The target is a head-tail adaptor protein from Sulfuricurvum sp.

Target sequence: MRHKIEFVTIGEIRGAMGGVSEGETHFDDARAEIKPISGGERFMSNQLFAEATSQIRCRFVAGITRKHKIKFGTRTFDILDVQNKEEKSVELFIVAKEIL

Starting nanobody, numbered sequentially like the target: EVQLAESGGGLVEPGGSLRLSCAASGRPVSDFIMGWGRQAPGKQRELVATIFPSGTTLYVDSVKGRFTISRDNAKNTVYLQMNSLKPEDTAVYYCNAARIYDGTLLILSWGQGTQVTVSS

Predicted starting complex, target first:
């Protein structure tokens, strides 16, 4: 099942009253499959695999790096790994951590 | 298919350092999520450090700041630099190669292990 996701860049935003805060800037959108990552054989440490919660697959989007975050509705994901499948610029495979 | 061979284990005093090596053959280490696990006597094997194809590293809290996983693609080798060693780090250390298939993380290969003993 594909869902609309948003790639955002995180940076400082200056408010109208002069305050500085951290904010999100839109980078791009995609339709993505989001699938939880489950452990295979012999997973003994929950800490490492609590970090890699989700696999996200979407169309190729140029310029995506670990500096971006992914938004899906109210859910936010940190990017751990981004791969361009077979270097064909057709599809991205992303390993992500959902921020709760 | 990837084959893994660990080396660099030994006996060391608390506070000491060791560098483990994991030489791979068959396929490039950069194709895999590479990692180090350890198994202490009477305990189950636990993963302690991971390096993704992108170069992102993850560590369990008990080794964070003391252990560093790294990769040398030209030598097809993964390293674990272990500093500030404690008796609790005593274990057989195993290198592993993993991939994620359709949302399932699978460890495809383990090495035979190298013993690390930290004793005063």
């Amino acid at each position: 099942m594909r869902h609309k996701i948003e790639f955002v860049t995180i940076g400082e935003i200056r408010g109208a009253m002069g305050g500085v805060s951290e904010g999100e800037t839109h980078f791009d959108d995609a339709r993505a499959e989001i699938k939880p990552i489950s452990g295979g054989e012999r997973f003994m440490s929950n800490q490492l695999f609590a970090e890699a919660t989700s696999q996200i697959r979407c169309r190729f989007v140029a310029g995506i790096t670990r500096k971006h975050k992914i938004k899906f509705g109210t859910r936010t994901f940190d990017i751990l790994d981004v791969q361009n499948k077979e270097e064909k610029s057709v599809e991205l495979f992303i390993v992500a951590k959902e921020i709760l | 298919e990837v084959q893994l061979a660990e080396s660099g284990g030994g006996l060391v005093e608390p506070g000491g350092s060791l560098r483990l090596s994991c030489a791979a053959s068959g396929r490039p280490v950069s194709d895999f999520i590479m990692g180090w696990g350890r198994q202490a006597p009477g305990k189950q094997r636990e993963l302690v450090a991971t390096i993704f194809p992108s170069g992102t590293t993850l560590y369990v809290d008990s080794v964070k700041g003391r252990f560093t996983i790294s990769r040398d693609n030209a030598k097809n080798t993964v390293y674990l630099q272990m500093n500030s060693l404690k008796p609790e780090d005593t274990a057989v250390y195993y290198c592993n190669a993993a991939r994620i298939y359709d949302g399932t993380l699978l460890i495809l290969s383990w090495g035979q292990g190298t013993q690390v003993t930290v004793s005063s």

All structures and outcomes here are computed rather than measured, so every statement about binding is a prediction from a modelled interface.

## Step 1: position 52

Changing F to L at position 52 has a clear predicted consequence for complex formation: a loss. In the starting design, our first template, this CDR2 phenylalanine rests against the target's L80 and V95. The leucine variant has no reliable pose, so its contacts are unknown. Leucine is also hydrophobic, but the smaller side chain may fit less well in this setting. The template stays.

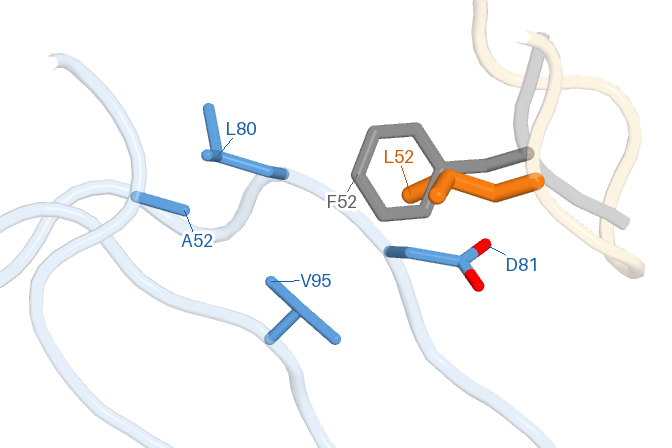
F to L at position 52 near target A52, L80, D81 and V95, with the old side chain gray, the new one orange and target residues blue. Only one of the repeated predictions is pictured each time, with dashes for its possible hydrogen bonds; the text counts only contacts that most of the models share.

## Step 2: positions 50, 56, 102 and 105

A variant with T to S at positions 50 and 56, D to L at position 102 and L to A at position 105 is expected to bind far more weakly than the template.

In the template's CDR2, T50 grazes target L48 and T56 lies against target L80. In CDR3, D102 forms a salt bridge with target K35, while L105 touches target F43 and F49 and makes a backbone-to-backbone hydrogen bond with target S38. The changes remove a charge and trim three side chains, but with no dependable pose and four changes at once, none can be singled out. All are dropped.

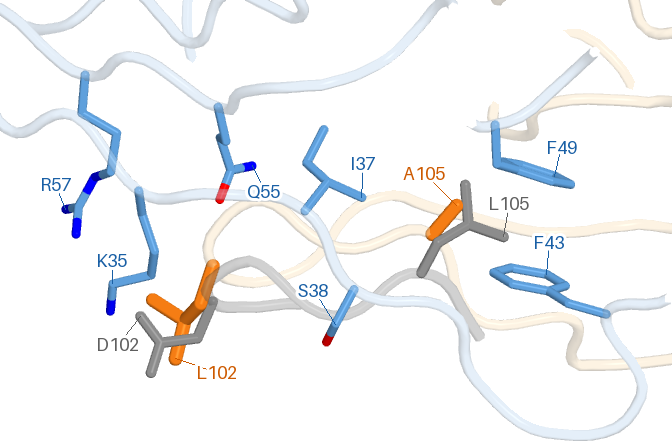
L to A at position 105 and D to L at position 102, overlaid on the template's pose near target K35, S38, F43 and F49.

## Step 3: position 105

With the template as the baseline, L to V at position 105 raises predicted affinity. This CDR3 valine keeps the backbone bond to target S38 and the contact with F49, and trades F43 for G39. Elsewhere, binder T50 settles against target L48, while binder Q44 leaves target M44. The shorter, branched side chain may let the loop sit more comfortably while remaining nonpolar beside F49. V105 enters the template.

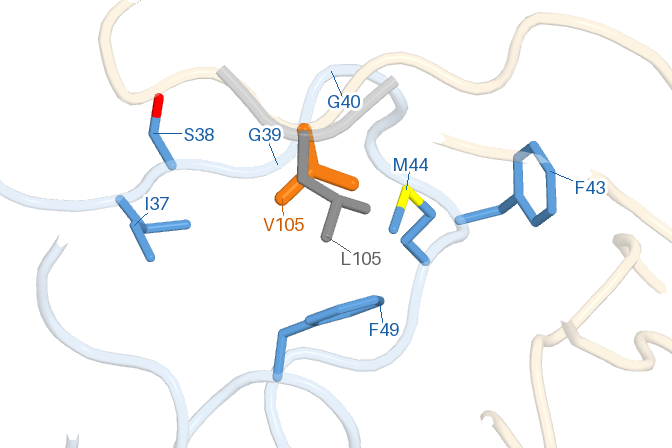
L to V at position 105, with target S38, G39, F43 and F49.

## Step 4: position 56

The change T to L at position 56 brings a predicted loss in complex formation. In the current template, T56 of CDR2 hydrogen-bonds to target R66 and to the backbone of target L80. Leucine still touches L80 but has no hydroxyl, and both bonds disappear. Nearby, binder S54 loses its backbone bond to target D81 and its packing there. This suggests that the site rewards hydrogen bonding more than extra hydrophobic bulk. T56 stays.

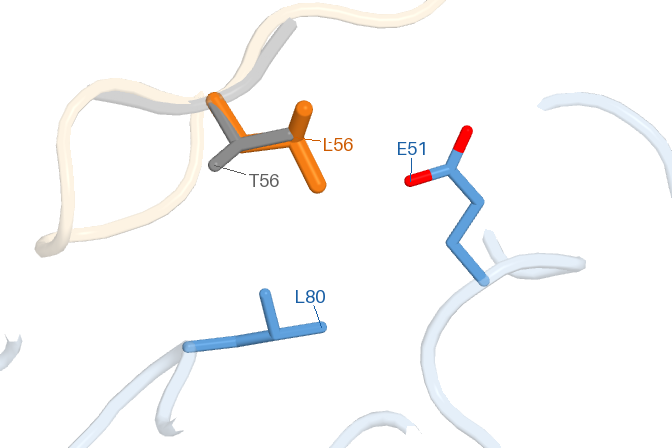
T to L at position 56 near target E51 and L80, with the old binder overlaid on the new pose.

## Step 5: positions 53, 58, 100 and 107

The variant combining P to I at position 53, L to A at position 58, I to K at position 100 and I to F at position 107 is predicted to bind much more weakly than the template.

Beforehand, P53 and L58 of CDR2 touch target Q83 and E51, respectively. In CDR3, I100 meets target I37, and I107 meets target E41 and M44. The variant cannot be placed with confidence. A lysine charge beside nonpolar I37 could be costly, as could shortening L58, but these effects cannot be separated. Nothing is kept.

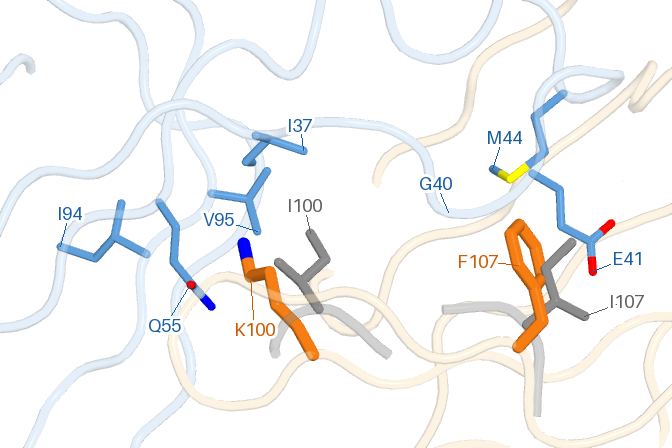
I to K at position 100 and I to F at position 107, overlaid on the template's pose near target I37, E41 and M44.

## Step 6: positions 52 and 105

Relative to the template, F to S at position 52 together with V to L at position 105 sharply lowers predicted affinity, and no reliable pose emerges.

The template's F52 now lies against target D81 and V95, and a small polar serine would probably leave that surface poorly covered. The other change undoes step 3, in which valine was favored at the site by target G39 and F49. Both may contribute, and neither is carried forward.

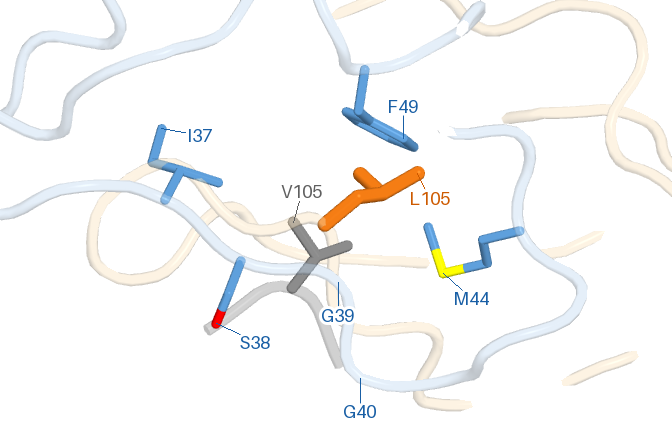
V to L at position 105, overlaid on the template's pose near target S38, G39 and F49.

## Step 7: positions 33, 50, 52 and 59

Here the changes are I to L at position 33, T to S at position 50, F to P at position 52 and Y to A at position 59, and the predicted consequence is a large loss in binding.

In the template, I33 of CDR1 has no consistent target contact, and Y59 of CDR2 only brushes target L48. T50 sits against L48, and F52 against target D81 and V95. Proline removes the aromatic ring and constrains the backbone, which might distort CDR2. Without a trustworthy pose or separate variants, that remains a guess. The template is unchanged.

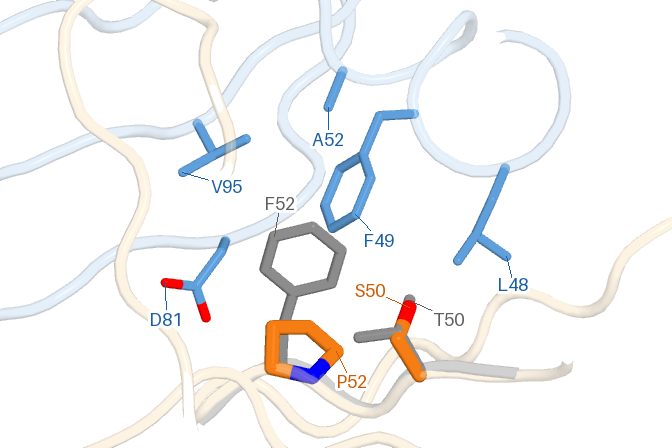
F to P at position 52 and T to S at position 50, overlaid on the template's pose near target L48, D81 and V95.

## Step 8: position 105

The variant with V to N at position 105 is expected to bind far more weakly than the template. Asparagine keeps the backbone bond to target S38 and still touches F49, though it loses G39. In CDR2, binder S54 loses its bond to the backbone of target L80, along with its backbone bond and packing with target D81.

Because this is a single change, it shows that keeping the S38 bond is not enough. A polar amide is probably a poor partner for the ring of F49, where a nonpolar side chain sheds water more easily. V105 stays.

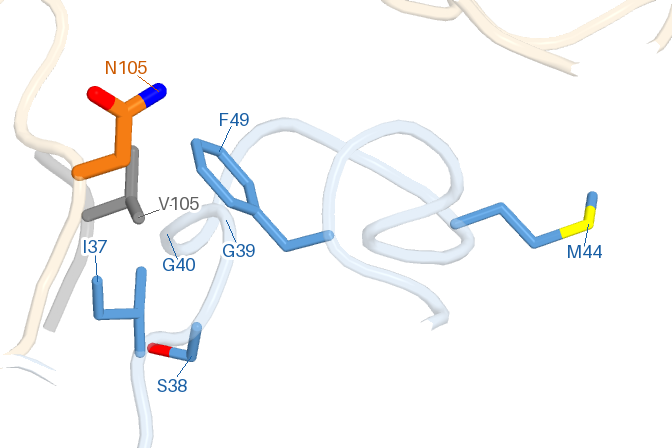
V to N at position 105, with target S38, G39 and F49.

## Step 9: position 58

Against the template, L to Y at position 58 greatly lowers predicted affinity. This CDR2 leucine lies against target E51, whose side chain has a nonpolar stem despite its charged tip. The tyrosine variant has no credible pose. Its large, rigid ring may not fit, although there are no new contacts to confirm this. L58 is retained.

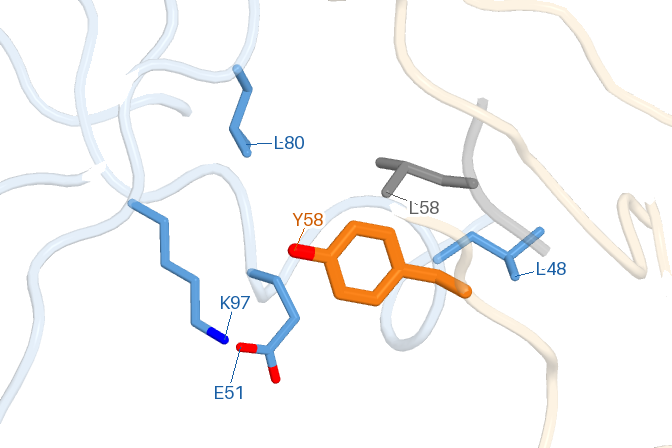
L to Y at position 58, with target L48, E51, L80 and K97.

## Step 10: positions 53 and 54

Pairing P to H at position 53 with S to Q at position 54 gives a predicted gain in complex formation.

In CDR2, P53 simply touches target Q83, whereas H53 lies against both D81 and Q83 and hydrogen-bonds to each. Binder S54 bonds to target D81 and the backbone of L80. The longer Q54 gives up the L80 bond but keeps a backbone bond to D81, and it reaches target R66 and V82 with both packing and hydrogen bonds. Elsewhere, binder T50 gains target F49 and the backbone of binder D102 bonds to target Q55, while binder V105 leaves target G39.

The richer polar network plausibly explains the gain, though the credit belongs to the pair. Both changes join the template.

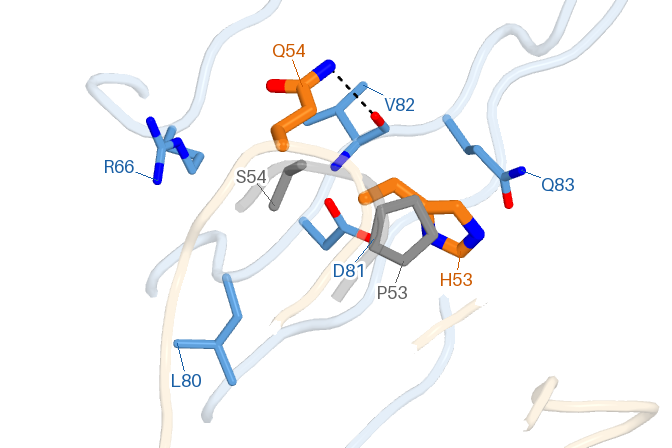
S to Q at position 54 and P to H at position 53, with target R66, D81, V82 and Q83.

## Step 11: positions 58 and 102

With L to E at position 58 and D to Q at position 102, binding is predicted to be much weaker than the template's.

The pose shifts. Where binder L58 only touches target E51, E58 contacts A50 and E51 and hydrogen-bonds to their backbones. Binder Q102 still touches target K35 and keeps the backbone bond to Q55, but loses the salt bridge. Binder T50 and V60 both leave target L48, while binder I107 gains target F43.

New hydrogen bonds do not guarantee improvement. Placing an acid beside acidic E51 and uncovering L48 may outweigh them, although the lost salt bridge could also matter. Neither change is adopted.

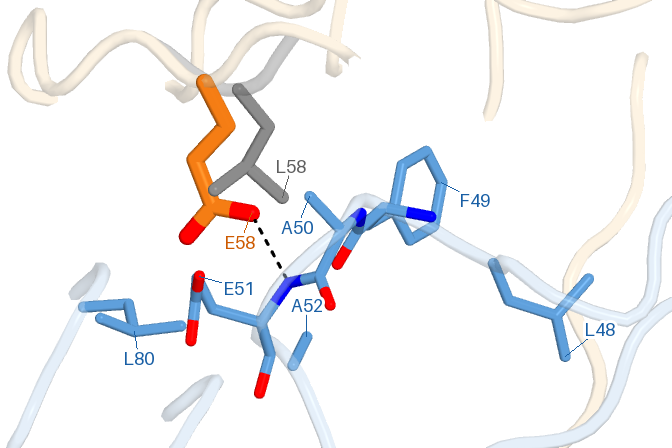
L to E at position 58, with target L48, A50 and E51.

## Step 12: position 52

On the current template, F to L at position 52 causes a steep drop in predicted affinity. Binder F52 now spans target F49, D81 and V95, and the leucine variant again lacks a reliable pose. As in step 1, leucine alone does not replace the ring, perhaps because it covers less surface in this arrangement. F52 stays.

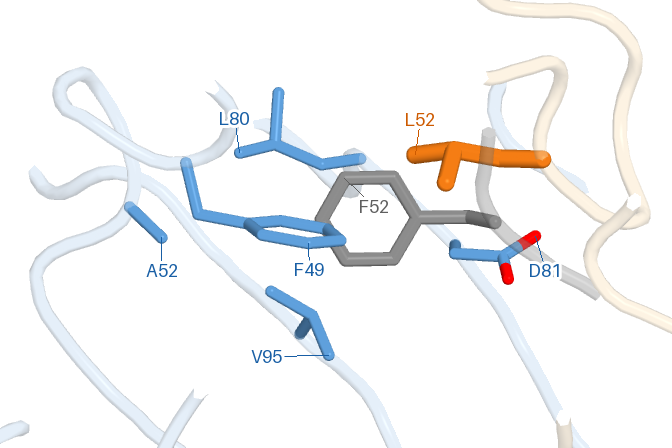
F to L at position 52, with target F49, L80, D81 and V95.

## Step 13: positions 59 and 105

Making Y to S at position 59 and V to I at position 105 yields no appreciable difference in predicted binding. Like the tyrosine, binder S59 only skims target L48. Binder I105 keeps valine's contact with target F49, adds I37 and forms a backbone-to-backbone bond with E41. Both changes appear tolerated, though opposing effects could be cancelling. The added contacts bring no net gain, so the template stands.

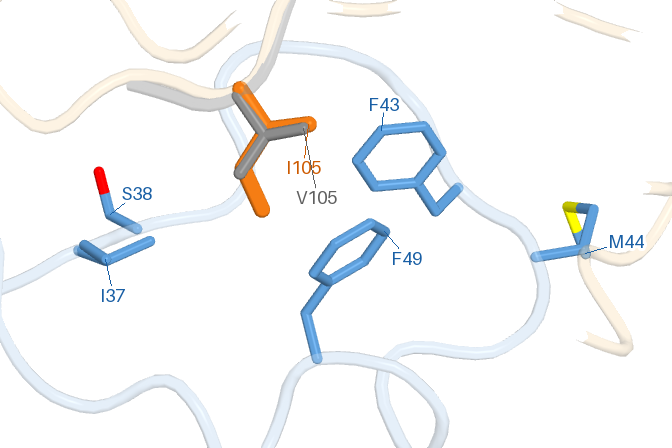
V to I at position 105, with target I37, S38 and F49.

## Step 14: positions 58 and 99

The variant with L to T at position 58 and R to K at position 99 is expected to bind far more weakly than the template.

Binder L58 sits against target E51, but the shorter threonine only grazes E51 and L48. Neither arginine nor lysine at CDR3 position 99 makes a steady target contact. A new salt bridge from binder K64 to target E51 does not compensate. Lost packing at 58 is the more visible explanation, but position 99 could influence the loop's shape. Both changes are discarded.

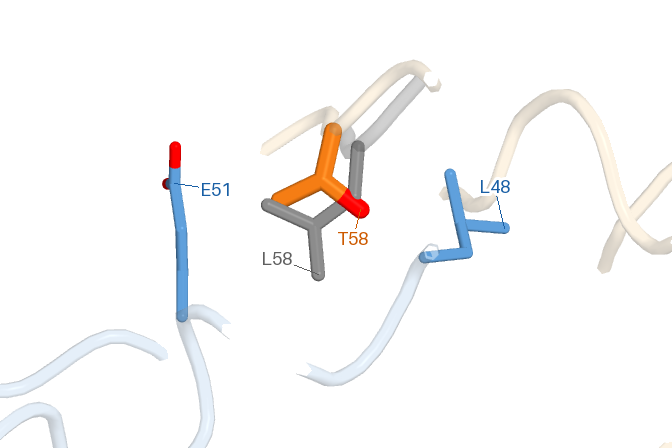
L to T at position 58, with target L48 and E51.

## Step 15: positions 52, 53, 102 and 105

Taking the template as the baseline, F to L at position 52, H to P at position 53, D to Q at position 102 and V to F at position 105 together raise predicted affinity.

In CDR2, L52 keeps target D81 and V95 and exchanges F49 for L80. P53 gives up histidine's hydrogen bonds and touches only target Q83. In CDR3, Q102 loses the salt bridge and backbone bond, making only glancing contact with target K35 and Q55. F105 lies against target F49 and restores the backbone bond to S38.

Elsewhere, binder L47 and I107 gain target F43, and binder Q54 gains packing with target D81. Lost packing includes binder L47 with target M44, binder T50 with target F49, and binder Q54 with target R66.

Leucine at 52 is twice unfavorable alone, so context evidently matters. Perhaps F105 supplies the aromatic contact with F49 that F52 gives up, but no variant isolates this. All four changes enter the template.

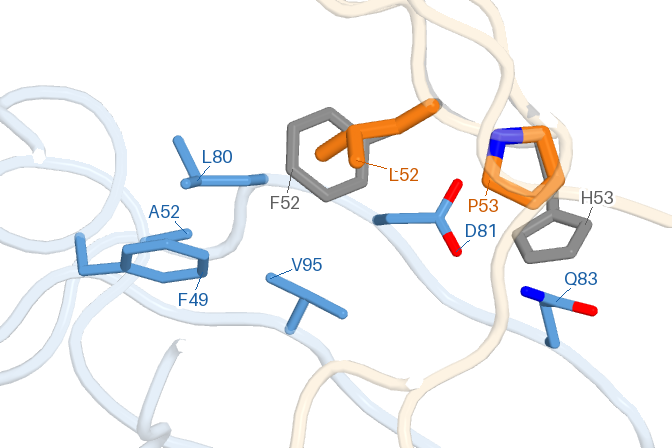
F to L at position 52 and H to P at position 53, with target F49, L80, D81, Q83 and V95.

## Step 16: positions 53 and 105

For P to L at position 53 with F to Y at position 105, the predicted consequence is a large loss in binding. In the template, P53 touches target Q83, and F105 meets target F49 while bonding to the S38 backbone. The variant has no dependable pose. Removing proline may loosen CDR2, and tyrosine's hydroxyl may be hard to accommodate near F49, but either could be responsible. Neither is kept.

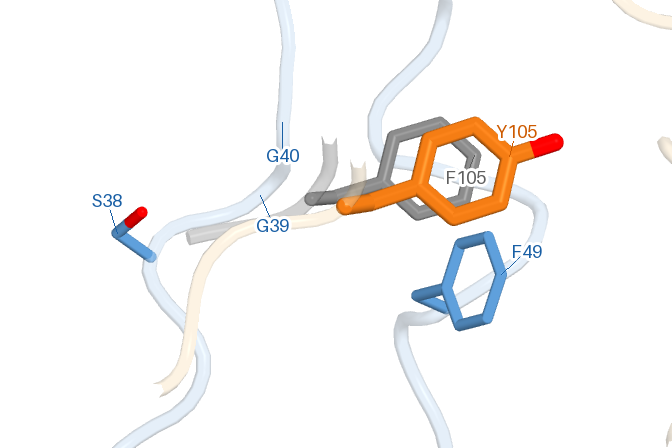
F to Y at position 105, with target S38, G39, G40 and F49.

## The resulting design

The best design overall comes from step 15: EVQLAESGGGLVEPGGSLRLSCAASGRPVSDFIMGWGRQAPGKQRELVATILPQGTTLYVDSVKGRFTISRDNAKNTVYLQMNSLKPEDTAVYYCNAARIYQGTFLILSWGQGTQVTVSS

It differs from the start by F to L at position 52, S to Q at position 54, D to Q at position 102 and L to F at position 105. Its interface is modelled with confidence, and its predicted binding is far stronger than the starting design's.

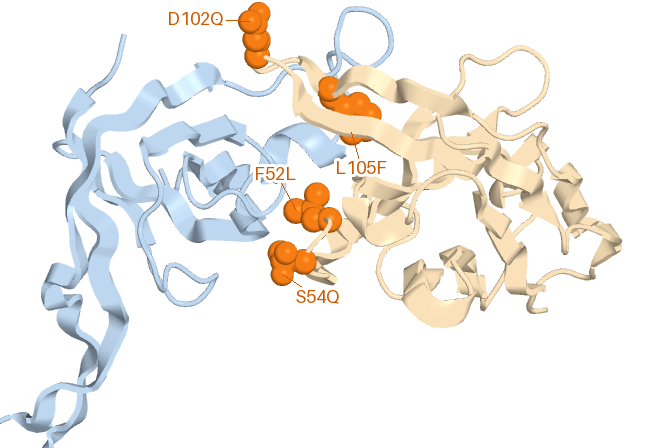
The whole final complex, with the target pale blue, the binder pale orange and side chains that differ from the start as orange spheres.

## What this target wants

The predictions favor nonpolar cover for target F43, L48 and F49. Binder position 105 faces F49 and suits valine, or isoleucine or phenylalanine in the combinations tried. Binder L47, T50, V60, I107 and W110 cover the rest, although L47, V60 and W110 are never varied. Nearby, binder I100 rests on target I37, and the backbones of binder G103 and F105 bond to target S38.

Along target L80 to Q83 and neighboring V95, the predictions favor a mix of packing and hydrogen bonds. Position 52 suits a sizeable hydrophobic residue: phenylalanine, or leucine when accompanied by the other changes of step 15. Position 53 accepts proline or histidine, depending on context. Polar Q54 sits by target D81, and T56 supplies a hydroxyl for target R66 and the L80 backbone. Leucine is the safest choice at 58, since every variant replacing it fares much worse, though only tyrosine is tried alone. The salt bridge from position 102 to target K35 is dispensable in the final combination.

The predictions argue against asparagine at 105, leucine at 56, tyrosine at 58 and shrinking F52 on its own. They also caution against judging a change by the contacts it adds, or assuming that it behaves the same way beside different neighbors.